Student: The target is an L,D-TPase catalytic domain-containing protein from Bdellovibrionales bacterium RIFOXYC1_FULL_39_130, and the binder is a nanobody.

Target sequence: MPELVEERSPNQKADLIFISKSTRQLFLMKNGEAFKEYRISLGLNPTGSKLYKGDFRTPEGLYTISAHEPNSDYHKALRISYPDKNDIKRANDLSKSPGGDIMIHGETNDPGILAKILEALGFENYEDISNDFIYRFNWTRGCIAVRNNEVEEIYNAVKDGTKIWIQP

Starting nanobody: QVQLQESGGGLVQAGGSLRLSCAASGRTEQANVMAWFRQTPGKEREFVAAILRIGGDTLYADSVKGRLTISRGNAKNTVSLQMNVLKPDDTAVYYCAAIWVDDDGVSRYWGQGTQVTVSS

This is the structural model for those sequences.
């Protein structure tokens, strides 16, 4: 686990995003040092790397940020380069689609799958639930979710091509 | 085909305890969320507690926080509801639910229910 350094700058850029799934943390890194940390939500099935579409797992491994998406249903989003060639082969060996559209994203007024889960549990909408869901409940189909202000910070701190390292 | 099997209900005096169990089989073994609901006659089922199958994150209705605890059971594909300091208002049929999400939406499958009766 990286140690967080005390230096903070609104314009600090990262050369690596490091994600620990087991601790549900995302770190922005520069020259081997973490300068920012966020608590994240993962796929509904948070253990094990994504194998195919519909398994609700978040990928593990080394990827890149492939696109910035300023107009996302989840506020803003950063697209991750899942699936790679190995992901595709592994899914095909199982006769499944590898899936895609894995992103780091924010919240939404209509959070899709989270809203459906909350409705099934008897809650009216996302805003009626304490922020504990952001930190305690993995609710995505495989994406990595943070709060809206947090995705803004991450969006502005990285460029397309930045490496992202997603660990168990 | 039996997919959710509840057990552990019964009659208990106020202040007492019960442990409910729910065993999932078949398709419900793959549920993303396991939950307990309860229902009194003439009312809609109300949420009690939920747990993620993987990771174990939990959520509780405010009315049961601190008294009821959802957890993974000892047997594979089971969840338990430990019910402590029971009150007459906890009298209800308790239903296990399996909830999963796919591209078409949210699916929810109910068990048959188990009666919990709390006497004064």
């Amino acid at each position: 686990m990286p140690e967080l350094v005390e230096e903070r700058s609104p314009n600090q850029k990262a050369d690596l995003i490091f994600i620990s799934k087991s601790t549900r943390q995302l770190f922005l890194m520069k020259n081997g040092e973490a300068f920012k940390e966020y608590r994240i939500s993962l796929g509904l099935n948070p253990t094990g790397s994504k194998l195919y579409k519909g398994d609700f797992r978040t990928p593990e491994g080394l990827y890149t940020i492939s696109a910035h998406e300023p107009n996302s249903d989840y506020h803003k989003a950063l697209r991750i380069s899942y699936p790679d060639k190995n992901d595709i082969k592994r899914a095909n060996d199982l006769s499944k689609s590898p899936g895609g559209d894995i992103m780091i994203h924010g919240e939404t007024n209509d959070p899709g799958i989270l809203a459906k889960i909350l409705e099934a549990l008897g809650f009216e909408n996302y805003e009626d639930i304490s922020n504990d869901f952001i930190y305690r409940f993995n609710w995505t189909r495989g994406c990595i979710a943070v709060r809206n202000n947090e995705v803004e910070e991450i969006y502005n701190a990285v460029k397309d091509g930045t490496k992202i390292w997603i660990q168990p | 085909q039996v997919q959710l099997q509840e057990s552990g209900g019964g009659l208990v005096q106020a202040g007492g305890s019960l442990r409910l169990s729910c065993a999932a089989s078949g398709r419900t073994e793959q549920a993303n969320v396991m939950a307990w609901f309860r229902q009194t006659p003439g009312k809609e089922r109300e949420f009690v507690a939920a747990i993620l199958r993987i990771g174990g994150d939990t959520l509780y209705a405010d009315s049961v926080k601190g008294r009821l605890t959802i957890s993974r059971g000892n047997a594979k594909n089971t969840v338990s509801l430990q019910m402590n300091v029971l009150k007459p208002d906890d009298t209800a049929v308790y239903y296990c639910a399996a909830i999963w999400v796919d591209d078409d939406g949210v699916s929810r499958y109910w068990g048959q229910g188990t009666q919990v009766t709390v006497s004064s």

How does this design sit?

Tutor: Every structure and outcome here is a prediction, untested by experiment. Numbering runs sequentially along each chain, without an antibody scheme.

The nanobody's framework residues Phe37 and Phe47, with Ala50 and Ile99, gather around target Leu121. In CDR2, Leu52, Asp57 and Leu59 cover the target's Phe123, Phe133 and Phe137. In CDR3, Val101 rests in a hydrophobic patch, while Asp103 pairs with target Arg141.

Student: The first round makes two CDR2 swaps, Leu52Phe and Asp57Asn. What happens?

Tutor: The pair is computed to be neutral, so the starting design stays. Phe52 keeps target Phe137 and trades Asn138 for Ile117. Asn57 also stays against Phe137 but, being uncharged, loses the salt bridge to target Arg24. Gains and losses may cancel.

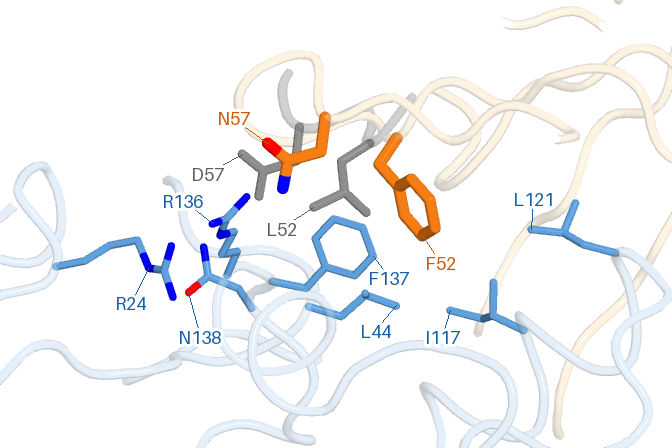
Asp57Asn and Leu52Phe near target Arg24, Ile117 and Phe137, with old side chains gray, new ones orange and target residues blue. The close-ups each come from a single predicted structure, whose polar contacts are dashed; the description keeps to bonds found in a majority of the models.

Student: What about Asp57Glu, with Asp102Glu in CDR3?

Tutor: Again the computed effect is neutral, and neither is kept. Glu57 retains the charge, yet the longer side chain gives up target Arg24 and lies against Arg136 and Phe137. Position 102 goes from grazing the target to making no lasting contact. The Arg24 salt bridge looks dispensable.

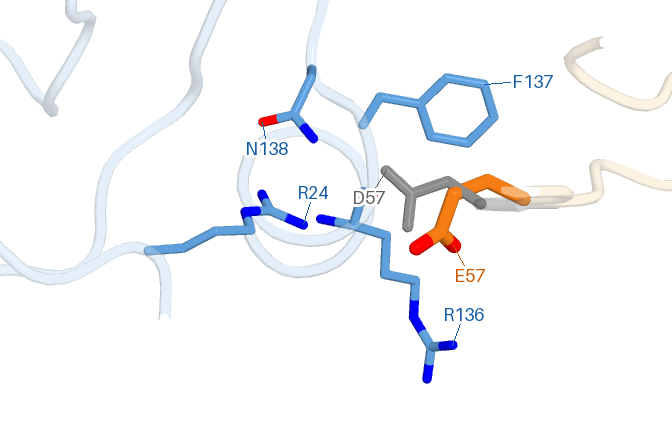
Asp57Glu beside target Arg24, Arg136 and Phe137.

Student: And Asn32Ser with Ala35Glu, in CDR1?

Tutor: That is computed to be unfavorable, and the nanobody can no longer be placed reliably. Asn32 has no regular partner to lose, but Ala35 lies at the edge of target Leu121. A carboxylate in such greasy surroundings is the likelier problem.

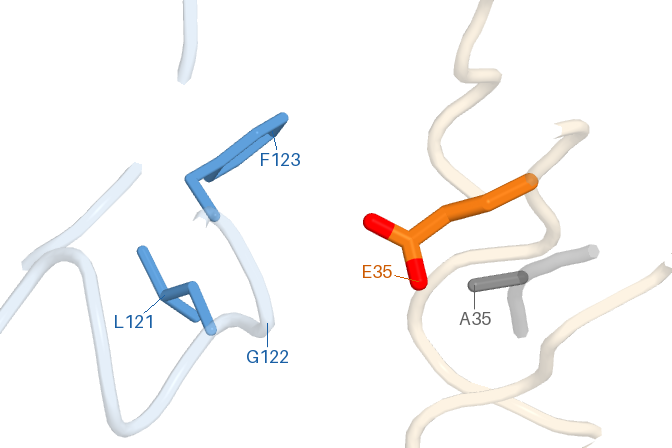
Ala35Glu near target Leu121 and Phe123.

Student: How do Val101Ser and Arg108Thr fare in CDR3?

Tutor: They are computed to be unfavorable too, leaving the pose uncertain. Val101 normally nestles among target Leu44, Phe56, Ile113 and Ile117, where a small polar serine offers little. Threonine is probably too short for Arg108's hydrogen bond to the backbone of target Ala120. Either loss could matter.

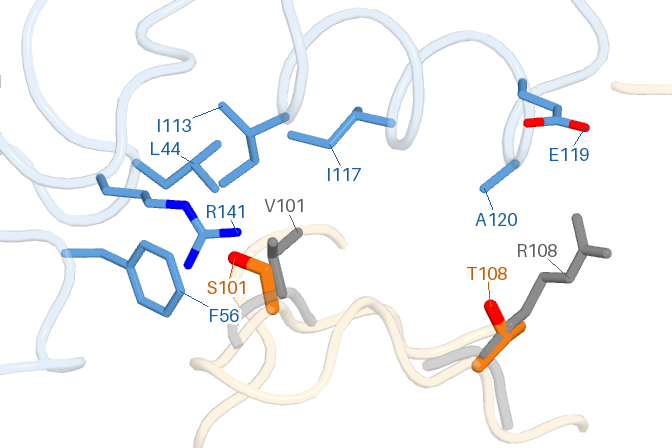
Val101Ser and Arg108Thr laid onto the earlier pose, near target Phe56, Ile117 and Ala120.

Student: Suppose Leu52Phe returns, this time with Gly55Asp?

Tutor: The combination is computed to be favorable and becomes the best design so far. Phe52 sets its ring against target Phe137. Where Gly55 only brushed target Pro46, Asp55 has a side chain that hydrogen bonds to target Asn138. That bond is a plausible contributor, though neither swap appears alone.

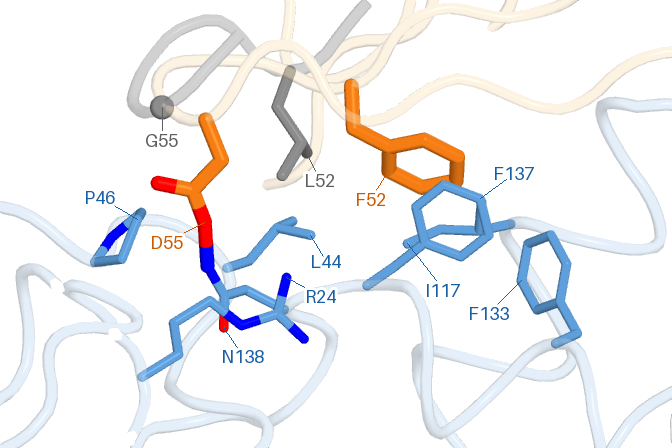
Leu52Phe and Gly55Asp near target Pro46, Phe137 and Asn138.

Student: On that design, what do Asp57Asn and Gly105Asp do?

Tutor: They are computed to be strongly favorable, and both carry forward. Asn57 keeps target Phe137 and exchanges the Arg24 salt bridge for a hydrogen bond to the backbone of target Arg136. Its amide can donate such a bond, unlike a carboxylate. Position 105 holds no partner before or after, but the backbones of neighboring Asp103 and Asp104 gain hydrogen bonds to target Arg141 and Lys116, so CDR3 may settle differently. Asn57 lacks its bond in round one, so context seems to count.

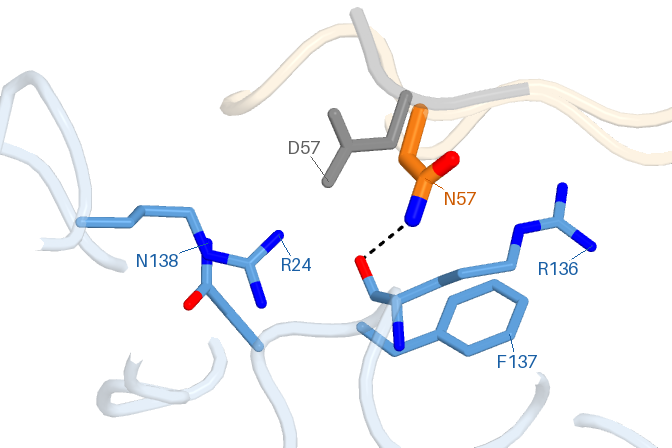
Asp57Asn near target Arg24, Arg136 and Phe137.

Student: What if we add positive charge with Asn57Arg and Asp103Lys?

Tutor: The computed result is strongly unfavorable, with no dependable pose. Arg57 replaces the compact amide with a long cation beside target Arg136, and Lys103 puts a like charge where Asp103 pairs with target Arg141. Repulsion at either site could explain it.

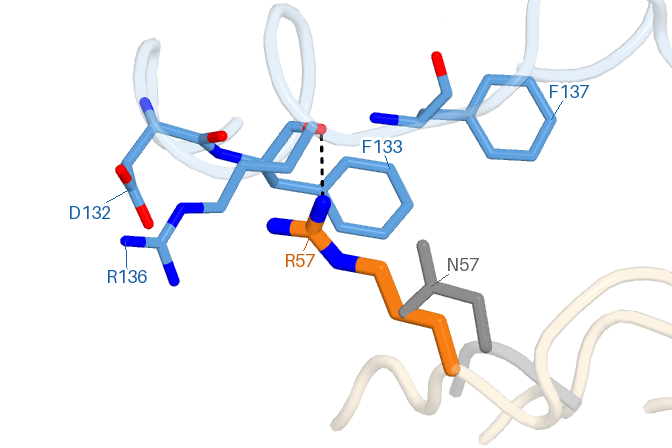
Asn57Arg near target Phe133, Arg136 and Phe137.

Student: And Val33Lys, Ile54Arg and Asp55Tyr together?

Tutor: This trio is also computed to be highly unfavorable, and the docking becomes uncertain. Lys33 brings charge to a spot bordering target Ile117 and Leu121. Arg54 replaces a hydrophobic contact with target Pro46, and Tyr55 removes the carboxylate that bonds to target Asn138. The blame can't be divided.

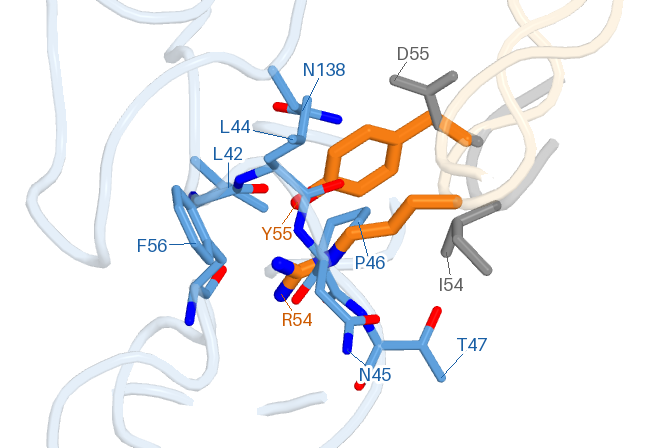
Ile54Arg and Asp55Tyr laid onto the earlier pose, near target Asn45, Pro46 and Asn138.

Student: What comes of Thr58Ile, Leu59Val and Val101Ser?

Tutor: They are computed to be very unfavorable, although a pose survives. Ile58 preserves the backbone hydrogen bond to target Arg136, and Val59 keeps target Phe123 and Phe133 while adding Phe137. Ser101 still meets target Phe56 and Ile113 but loses Leu44 and Ile117, and the binder's Asn32 and Phe52 also come off Leu44. With round four, that points to serine underfilling the patch, without proving it.

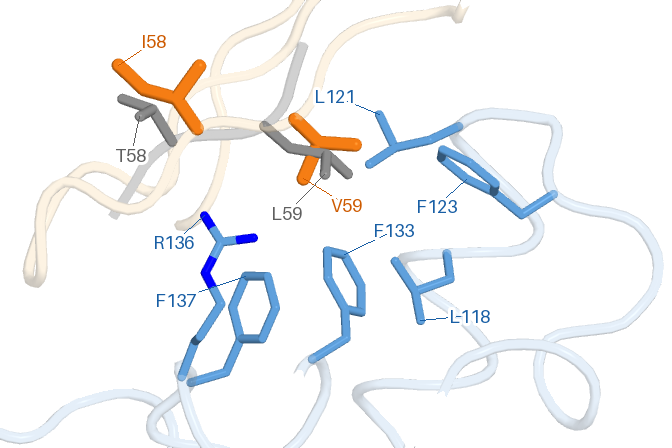
Leu59Val and Thr58Ile near target Phe123, Phe133 and Arg136.

Student: How about two prolines, Asn32Pro and Leu59Pro?

Tutor: Those are computed to be sharply unfavorable, and no trustworthy placement emerges. Asn32 by now touches target Leu44, while Leu59 lies against target Phe123 and Phe133. Proline restricts the backbone and lacks its amide hydrogen, so it may distort either site.

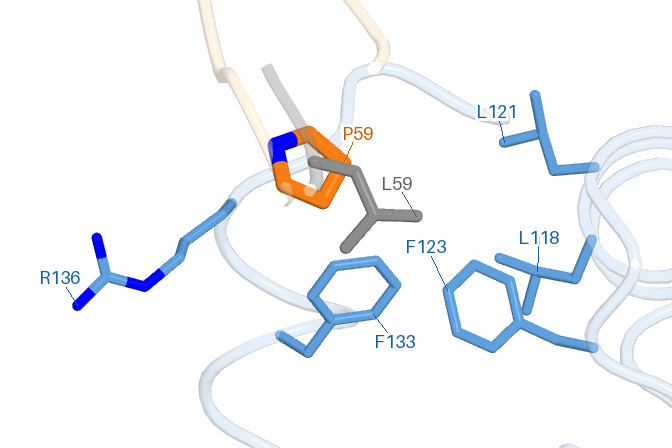
Leu59Pro near target Phe123 and Phe133.

Student: Back in CDR3, what about Asp103Glu, Val106Lys and Arg108Ile?

Tutor: The set is computed to be strongly unfavorable. Glu103 keeps the salt bridge to target Arg141 but loses the backbone bond. Val106 lies along target Ile113, Lys116 and Ile117, whereas Lys106 only skims Lys116, perhaps repelled. Ile108 cannot make arginine's hydrogen bond to target Ala120. The binder's Asp104 and Asp55 lose their polar links too, so the disturbance spreads.

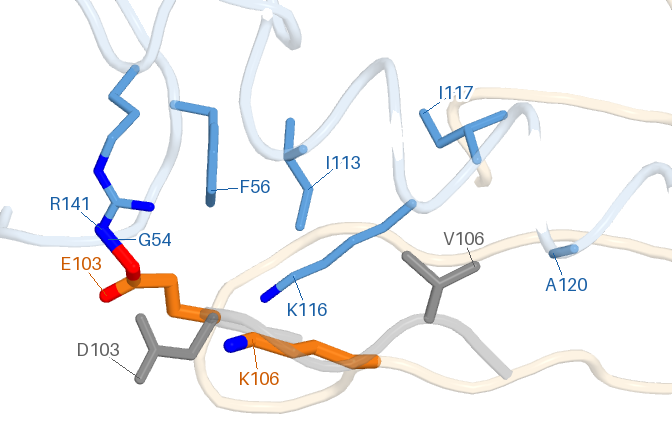
Asp103Glu and Val106Lys near target Ile113, Lys116 and Arg141.

Student: And Asn32Asp with Ala50Arg?

Tutor: Here the computed effect is heavily unfavorable, with the pose left in doubt. Ala50 fits against target Leu121, where arginine probably finds neither room nor a partner for its charge. Asp32 also puts a charge beside hydrophobic target Leu44.

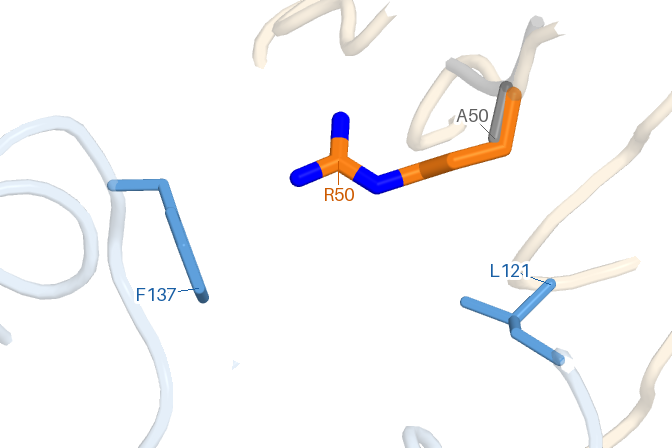
Ala50Arg near target Leu121 and Phe137.

Student: What do two aromatics, Asn32Phe and Ile54Tyr, bring?

Tutor: They are computed to be favorable, giving a new best design so far. Phe32 keeps target Leu44 and adds Phe56, a nonpolar surface that should suit a ring better than an amide. Tyr54 extends isoleucine's contact with target Pro46 to Asn45. The binder's Phe52 and Val101 let go of Leu44, so some packing is redistributed.

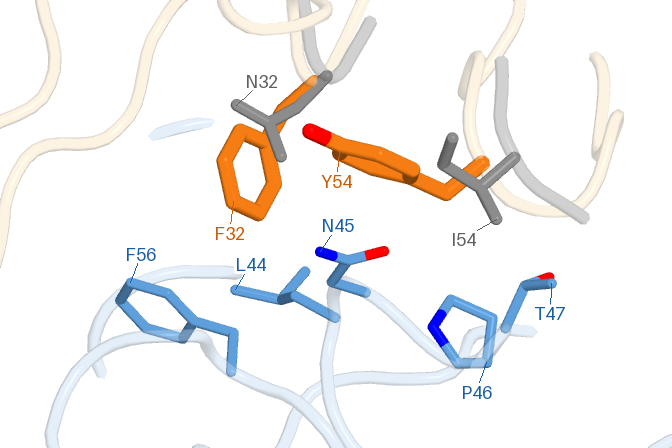
Ile54Tyr and Asn32Phe near target Leu44, Asn45, Pro46 and Phe56.

Student: What about Glu29Asp and Gln30Gly in CDR1, plus Arg53Met in CDR2?

Tutor: This round is computed to be favorable, and all three are kept. None of these positions holds a lasting contact with the target before or after, so the contacts don't explain the gain.

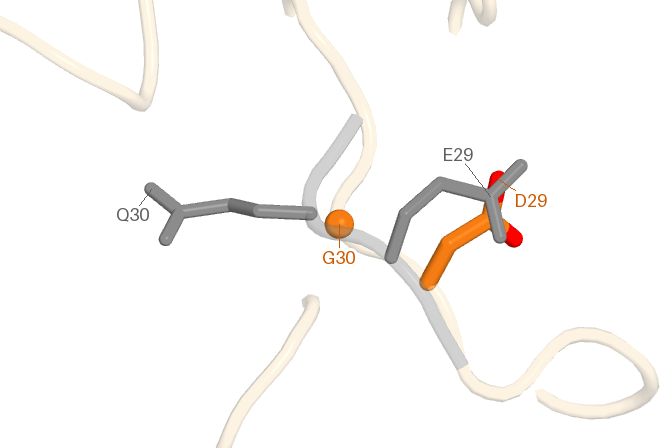
Glu29Asp and Gln30Gly, with no target residue close enough to draw.

Student: Does Asp103Gly with Asp105Glu change anything?

Tutor: It is computed to be about neutral, and the best design so far stands. Gly103 loses the salt bridge to target Arg141 but retains the backbone hydrogen bond. Position 105 gives up only a faint touch on target Ile113. The backbone bond may matter more than the charge at 103, which also fits the glutamate round.

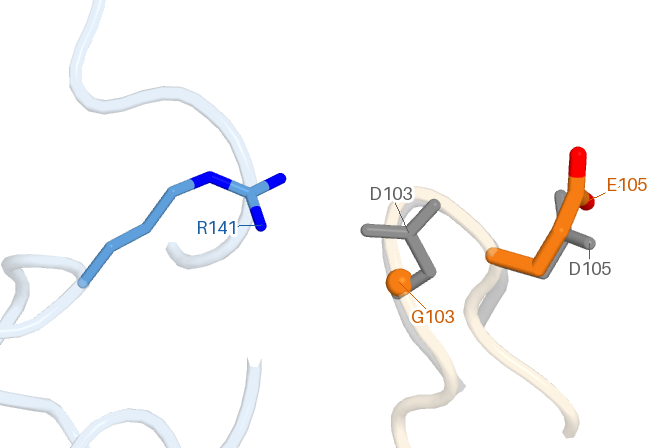
Asp103Gly and Asp105Glu near target Arg141.

Student: And Asp103Gly with Tyr54Gly?

Tutor: That is computed to make little difference, so neither is adopted. Gly103 again keeps its backbone bond to target Arg141. The binder's Gly54 trades the ring's contact with target Asn45 for a backbone hydrogen bond to Thr47, and its Ile99 picks up target Ile117. The tyrosine appears replaceable.

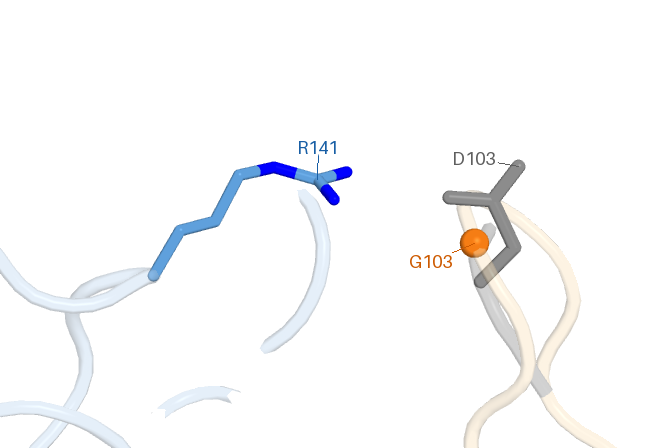
Asp103Gly near target Arg141.

Student: Which design comes out best overall?

Tutor: The one from round fourteen, carrying Glu29Asp, Gln30Gly, Asn32Phe, Leu52Phe, Arg53Met, Ile54Tyr, Gly55Asp, Asp57Asn and Gly105Asp. It is computed to be far more favorable than the start, with a confidently predicted interface.

Final nanobody: QVQLQESGGGLVQAGGSLRLSCAASGRTDGAFVMAWFRQTPGKEREFVAAIFMYDGNTLYADSVKGRLTISRGNAKNTVSLQMNVLKPDDTAVYYCAAIWVDDDDVSRYWGQGTQVTVSS

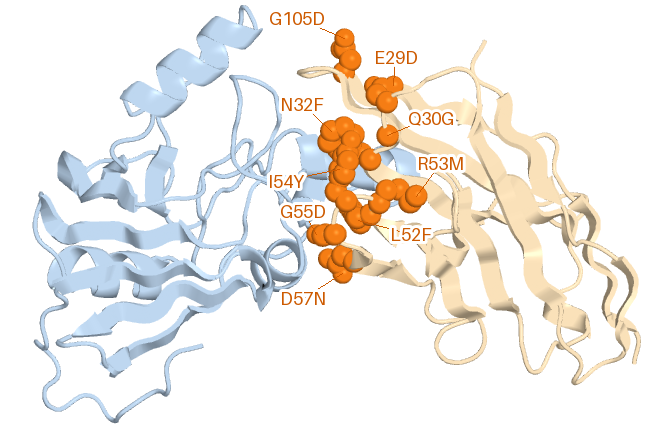
The final complex, with the target pale blue, the binder pale orange and side chains that differ from the start as orange spheres.

Student: So what does this target want from a binder?

Tutor: The predictions favor broad hydrophobic cover, though grouped swaps make each position's role an inference. Target Leu121 is enclosed by the binder's Val33, Phe37, Phe47, Ala50 and Ile99. Aromatics suit position 32, against target Leu44 and Phe56, and position 52, against Ile117 and Phe137. Aliphatic Leu59 covers target Phe123 and Phe133, while Val101 and Val106 cover the helix around target Ile113.

Around that core, they favor well-placed hydrogen bonds: Asp55 to target Asn138, Asn57 to the Arg136 backbone, Arg108 to the Ala120 backbone, and the binder's backbone at 103 and 104 to target Arg141 and Lys116. Positions 54 and 103 tolerate glycine.

They argue against charge near target Leu121 at binder positions 33, 35 and 50, serine at 101, proline at 32 or 59, and positive side chains at 57, 103 or 106, where the target already presents arginine or lysine.